Client: A histidine on one of the target's helices sits amid the site, with the binder's framework and loops gathered around it. The target is a VOC domain-containing protein from unclassified Candidatus Omnitrophota, possibly just one domain of it: MRFGHVAITVSDLERSELFYEHVFGFLRIDKIRDKEFTISIMKKDGIVLELFSALNSLSFPGYRKNLETDLRTCGVKHFAFSVDDIEKEYNRLKDKGVEFLTGIKSLNAKTRYFFIRDPDGIFIEIVQDNE

The starting binder is a nanobody, numbered sequentially along its chain: QVQLVESGGGLVQAGGSLRLSCAASGSISGFNSRGWYRQAPGKERELVAAISRGGSTNYADSVKGRFTISRDNAKNTVYLQMNSLKPEDTAVYYCNFIRSYVPSGRQNIDAYWGKGTPVTVSS

Predicted starting complex, target first:
Amino acid sequence: MRFGHVAITVSDLERSELFYEHVFGFLRIDKIRDKEFTISIMKKDGIVLELFSALNSLSFPGYRKNLETDLRTCGVKHFAFSVDDIEKEYNRLKDKGVEFLTGIKSLNAKTRYFFIRDPDGIFIEIVQDNE
Amino acid sequence: QVQLVESGGGLVQAGGSLRLSCAASGSISGFNSRGWYRQAPGKERELVAAISRGGSTNYADSVKGRFTISRDNAKNTVYLQMNSLKPEDTAVYYCNFIRSYVPSGRQNIDAYWGKGTPVTVSS
């Protein structure tokens, strides 16, 4: 068994495709259309991200747009990318103009992290864990 | 409003080289990322290469080691050097610039596209 994918619903499919392509280097490898959804299958280094565009999509709830209240909400929280050099990644993402929720923080002696948001406010964690 | 004009496309034999240019009508320093996409007939558009304002690059796996993206801020121009061209590189190549910003605590992306420049690689 191996990890397959993460799926997110987005409000503007082209906007989100451009974000994940330009910011993280994902490539759209397929686009699936059915009656109510269009799904872009995005891939990078064996990681699969599915972008769902729904007819009449529902808004991301307000209590999930704040990191503290989202962490207290049952369900899937966020997804994360592990990096070798978190300070280099922070500066790279700053150059890309992404929205930062936090600066670099320490979880413990070995783990540092920060959060950004995608165009729909979905939280993305960047983490460096180990020495 | 920024206009993007591509040039440098054309017909080339496999193994050959081309250099694409994308001239912007204004300063490119305000864009967070600049890139090249391509679209072959009947296929979906795909990212080829991107370069950030700070100079960081990323490439599609199919072009790594063969293509190089670069910029000249003084000329407001982005380049794609394409070496060791293969027939599967045949496509219309589009310049794409994005501006990413957070005007009200929500990230926005403004995208600008050129008209495209056709590249044909014959065997």

Consultant: That histidine is the target's His22, which initially contacts the binder's Ser33, Tyr37, Asn96 and Ile98. All structures and outcomes here are computed, so every verdict on binding is a prediction rather than a measurement. Each variant is compared with the parent sequence, the best design so far.

Client: What does the binder's valine 102 to threonine do?

Consultant: Predicted binding is weaker. Val102 in CDR3 rests against the target's Glu99. Threonine swaps a methyl for a hydroxyl, which may spoil that contact, but the variant cannot be placed reliably on the target.

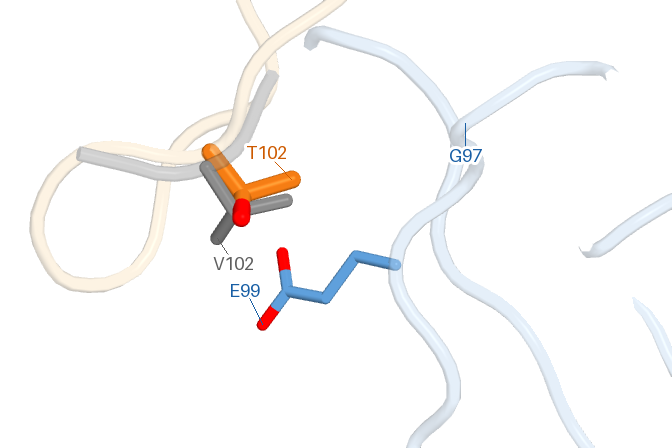
Valine 102 to threonine near the target's Gly97 and Glu99, with the old side chain gray, the new one orange and target residues blue. The close-ups each come from a single predicted structure, whose polar contacts are dashed; the text goes by what most predictions agree on, which may be fewer bonds.

Client: And alanine 111 to valine, also in CDR3?

Consultant: It ranks worse. Ala111 only grazes the target's Leu18. Valine might seem a better hydrophobic partner, yet the binding position becomes uncertain.

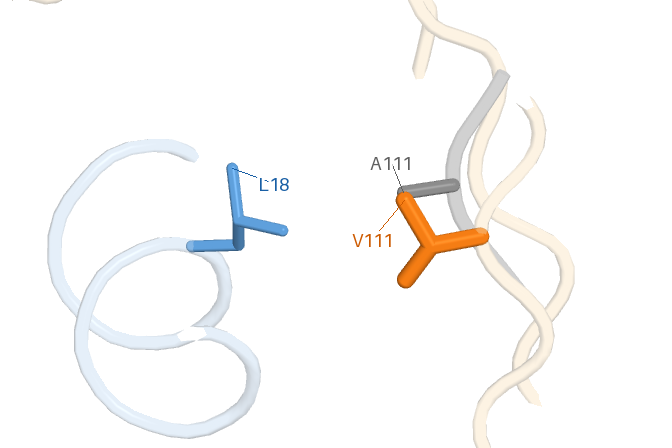
Alanine 111 to valine beside the target's Leu18.

Client: What about serine 33 to threonine, valine 102 to threonine and arginine 106 to isoleucine together?

Consultant: That variant comes out behind in the prediction. Ser33 in CDR1 hydrogen-bonds to the target's His22 and Lys96, while Arg106 in CDR3 lies near the like-charged target Arg15. Removing that repulsion sounds useful, but no dependable arrangement emerges, and Thr102 already fares poorly alone.

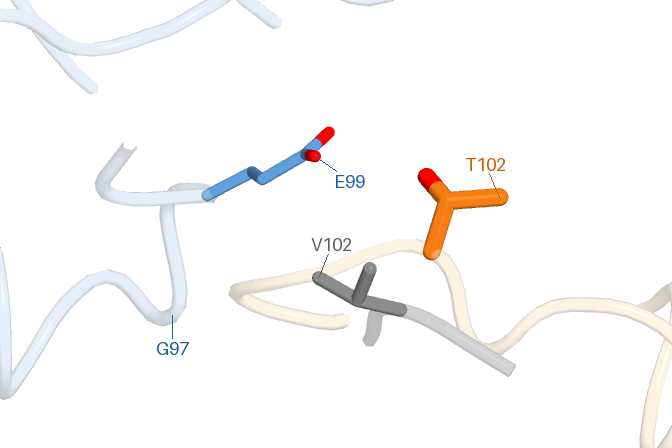
Valine 102 to threonine near the target's Gly97 and Glu99, with the variant laid onto the parent's pose.

Client: How does serine 33 to tyrosine fare?

Consultant: The substitution is predicted to be harmful. A rigid ring may fit badly where serine bonds to the target's His22 and Lys96, though the model is too uncertain to show a clash.

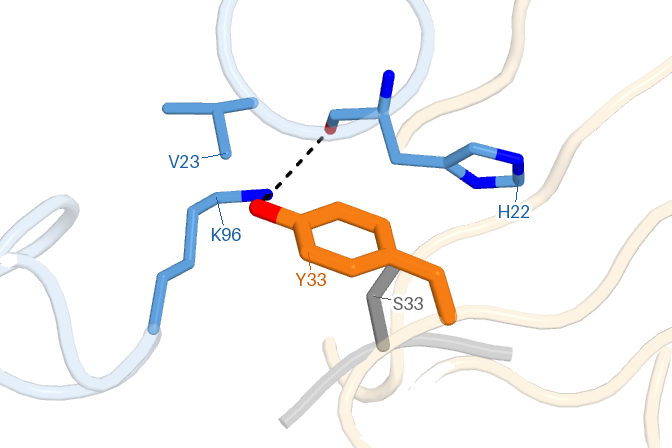
Serine 33 to tyrosine among the target's His22, Val23 and Lys96.

Client: Alanine 111 to leucine?

Consultant: It ranks worse, again without a trustworthy placement. Since valine also loses, there may be little room beside the target's Leu18.

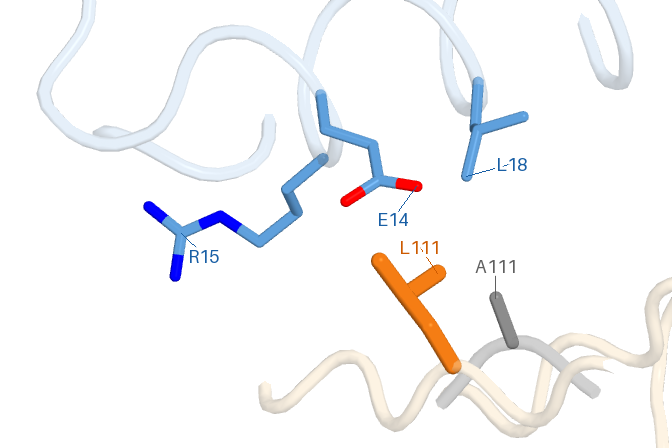
Alanine 111 to leucine near the target's Glu14, Arg15 and Leu18.

Client: What happens with glycine 35 to arginine in CDR1?

Consultant: Predicted binding is weaker. Gly35 just brushes the target's His22. A long charged side chain could crowd that spot, but the variant's contacts are unresolved.

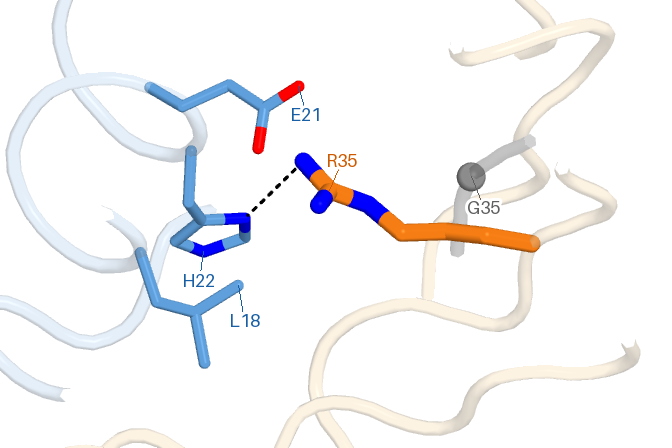
Glycine 35 to arginine near the target's Leu18, Glu21 and His22.

Client: And glycine 54 to serine in CDR2?

Consultant: This is predicted to be damaging. Gly54 lightly meets the target's Asp95. The loop may need glycine's backbone freedom, although no reliable structure of the variant confirms it.

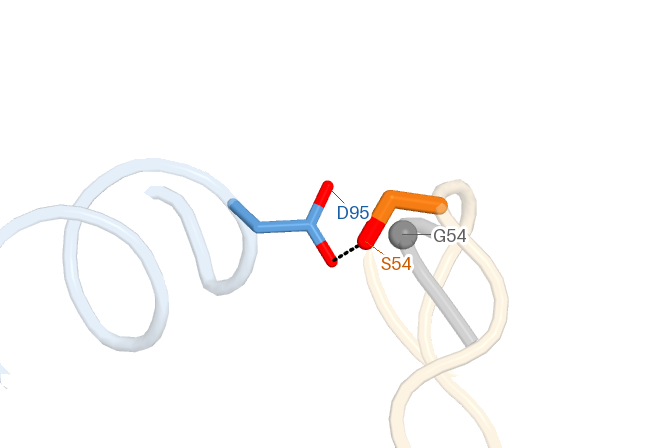
Glycine 54 to serine beside the target's Asp95.

Client: Asparagine 32 to glutamate in CDR1?

Consultant: It comes out behind in the prediction. Asn32 lies against the target's Lys96, so a salt bridge seems possible, but the docking becomes doubtful. The neighboring target Asp95 might oppose an acid here.

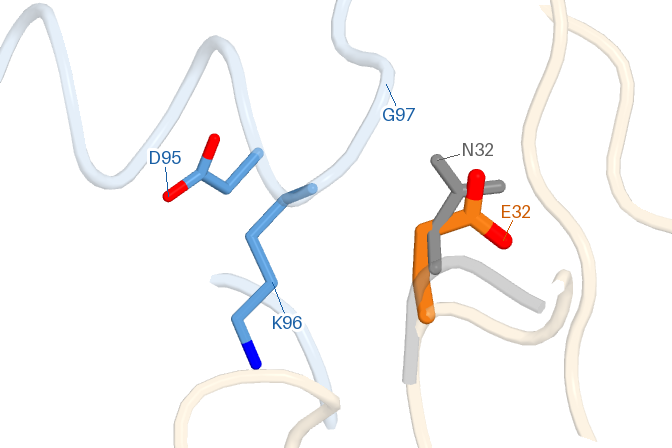
Asparagine 32 to glutamate near the target's Asp95, Lys96 and Gly97.

Client: What of serine 33 to arginine?

Consultant: Predicted binding is stronger, and this becomes the parent sequence. Arginine gives up serine's hydrogen bonds but stays against the target's His22 and forms a salt bridge with its Glu21, a plausible source of the gain. The binder's Ser100 and Gln107 gain backbone hydrogen bonds along the target's Lys96 to Glu99 stretch, while the binder's Tyr37 loses its bond to His22.

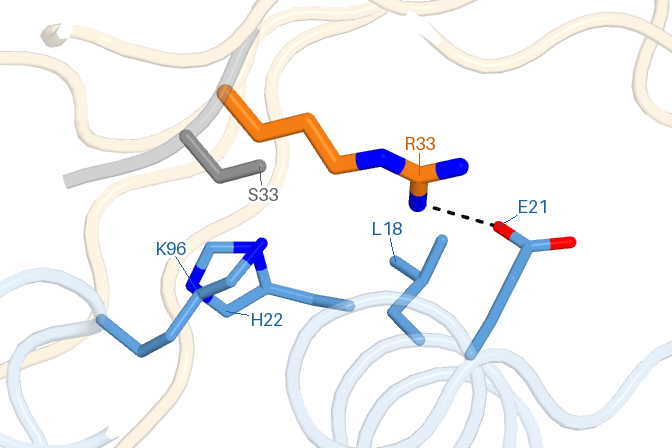
Serine 33 to arginine among the target's Leu18, Glu21, His22 and Lys96.

Client: Then arginine 33 to glutamate with serine 100 to threonine?

Consultant: The pair ranks far worse. Glutamate puts a negative charge where arginine pairs with the target's Glu21, suggesting repulsion. Threonine could also disturb the hydrogen bonds from Ser100 in CDR3 to the target's backbone at Lys96 and Gly97. With no credible complex, the blame stays undivided.

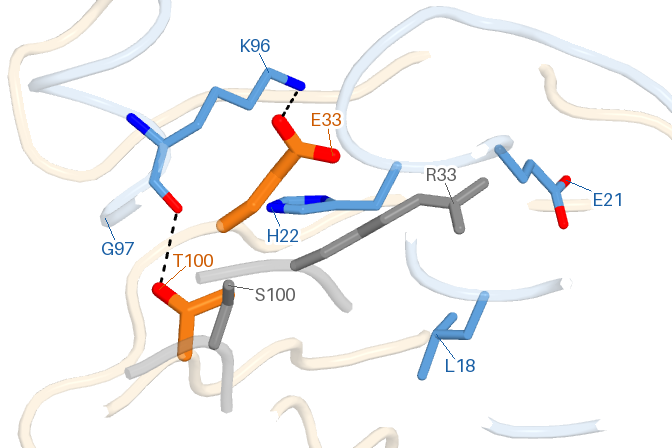
Serine 100 to threonine and arginine 33 to glutamate near the target's Glu21, His22, Lys96 and Gly97.

Client: How about serine 56 to aspartate, isoleucine 98 to leucine and glutamine 107 to leucine?

Consultant: Predicted binding is far stronger, and all three enter the parent sequence. In CDR2, Ser56 has no lasting contact by this stage, whereas aspartate forms salt bridges with the target's Arg92 and Lys96. In CDR3, Leu98 meets the target's Leu18 and His22 just as isoleucine does. Leu107 sheds glutamine's side-chain hydrogen bonds but still covers the target's Phe19 and Pro119 and keeps a backbone bond to its Glu99. Charge pairing and a hydrophobic fit could both contribute, but no substitution is isolated.

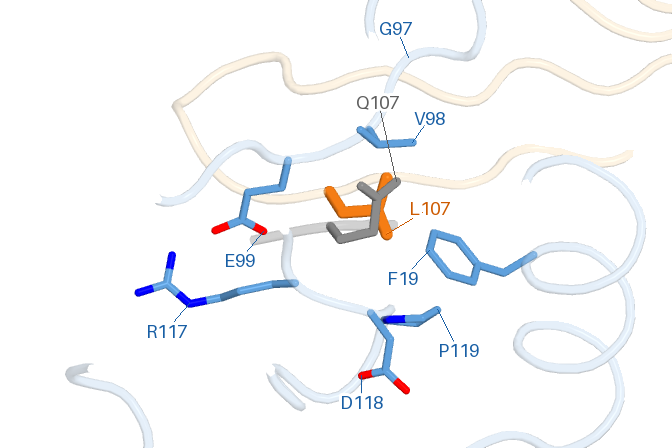
Glutamine 107 to leucine near the target's Phe19, Val98, Glu99 and Pro119.

Client: And arginine 33 to asparagine with valine 102 to threonine?

Consultant: This variant ranks better and becomes the parent sequence. Asn33 abandons the salt bridge to the target's Glu21, instead nestling against its His22 and Lys96 and hydrogen-bonding to the Lys96 backbone. Thr102 loses valine's contact with the target's Glu99. Its earlier loss makes Asn33 the likelier contributor, but the surrounding sequence has changed, so that is only an inference.

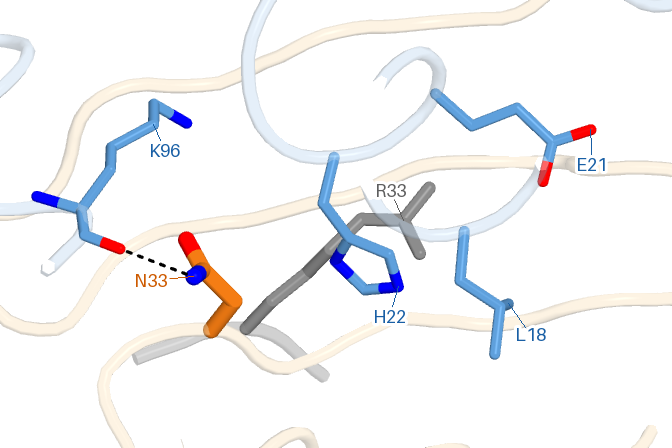
Arginine 33 to asparagine among the target's Leu18, Glu21, His22 and Lys96.

Client: Leucine 107 to valine?

Consultant: It is predicted to be tolerated, with no real gain, so leucine stays. The shorter valine no longer reaches the target's Phe19 but keeps the packing and backbone bond at its Glu99. The Phe19 contact therefore seems dispensable from this position.

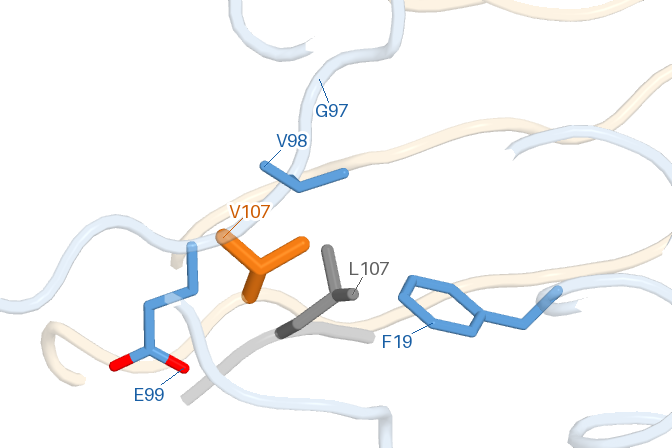
Leucine 107 to valine near the target's Phe19, Val98 and Glu99.

Client: Asparagine 33 to methionine?

Consultant: Predicted binding is about the same, and asparagine stays. Methionine loses the hydrogen bond to the target's Lys96 backbone but touches its Val23 as well as His22 and Lys96. Extra hydrophobic contact may offset the lost bond.

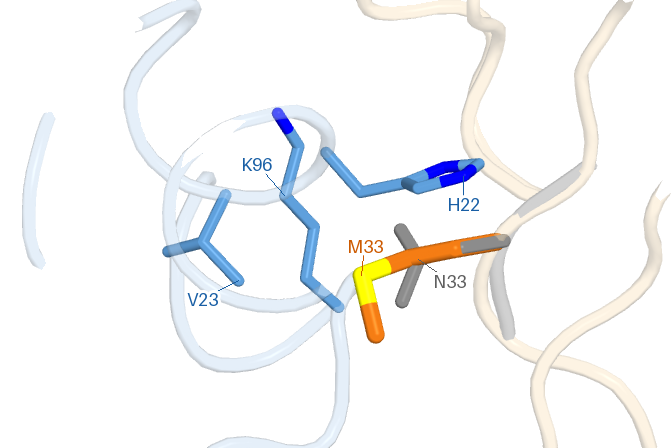
Asparagine 33 to methionine among the target's His22, Val23 and Lys96.

Client: What does serine 100 to isoleucine do?

Consultant: It is predicted to be helpful and joins the parent sequence. In this parent, Ser100 simply leans on the target's Gly97 without hydrogen-bonding, and isoleucine may cover that spot more fully. The binder's Tyr37 also regains its bond to the target's His22, and the binder's Thr102 now meets the target's Glu99, so the benefit may be partly indirect.

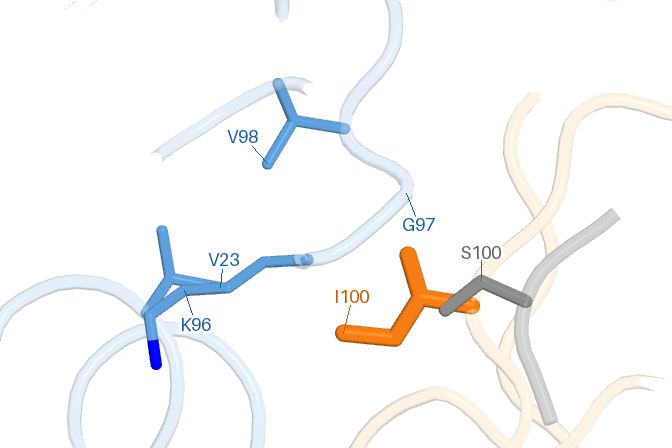
Serine 100 to isoleucine near the target's Val23, Lys96, Gly97 and Val98.

Client: And asparagine 32 to tyrosine, tyrosine 59 to arginine and leucine 98 to isoleucine?

Consultant: That variant comes out far behind in the prediction. Tyr32 loses asparagine's contact with the target's Lys96. In CDR2, Tyr59 skims the target's Leu27, and arginine finds no stable partner. Ile98 retains the target's Leu18 and His22. Elsewhere, the binder's Tyr37, Ser52 and Leu107 lose contacts with the target's His22, Lys96 and Glu99, respectively. This suggests a broad loosening that cannot be pinned on one substitution.

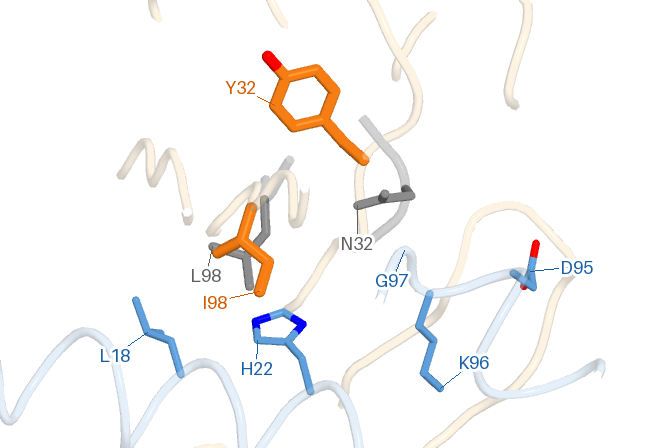
Leucine 98 to isoleucine and asparagine 32 to tyrosine near the target's Leu18, His22 and Lys96.

Client: Which design is best overall?

Consultant: The one carrying Asn33, Asp56, Leu98, Ile100, Thr102 and Leu107. It ranks far better than the start, with a confidently predicted interface: QVQLVESGGGLVQAGGSLRLSCAASGSISGFNNRGWYRQAPGKERELVAAISRGGDTNYADSVKGRFTISRDNAKNTVYLQMNSLKPEDTAVYYCNFLRIYTPSGRLNIDAYWGKGTPVTVSS

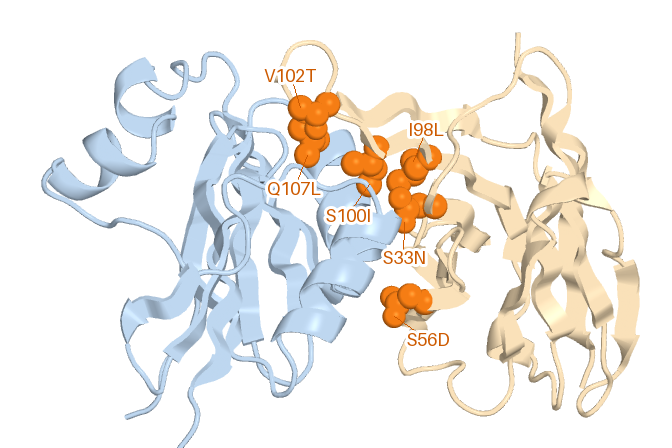
The final complex, with the target pale blue, the binder pale orange and side chains that differ from the start as orange spheres.

Client: So what does this target want from a binder?

Consultant: The predictions favor surrounding the target's His22 with hydrogen bonds from the binder's Tyr37 and Asn96 and packing from its Leu98. Binder position 33 bridges the target's His22 and Lys96, with asparagine or flexible methionine serving equally well. An acid at binder position 56 complements the target's Arg92 and Lys96, though it arrives with other substitutions.

Along CDR3, they favor isoleucine at 100 over the target's Gly97, and leucine or valine at 107 with its backbone beside the target's Glu99. The unvaried framework contributes too: its Glu44 and Arg45 pair with the target's Arg33 and Glu14, and its Leu47 lies on the target's Leu27.

On the binder, the predictions argue against enlarging Ala111, arginine at 35, serine at 54, glutamate at 32 and tyrosine at 33. Those verdicts all come from the starting sequence and from uncertain structures. Glutamate at 33 and tyrosine at 32 are also suspect, but appear only in combinations.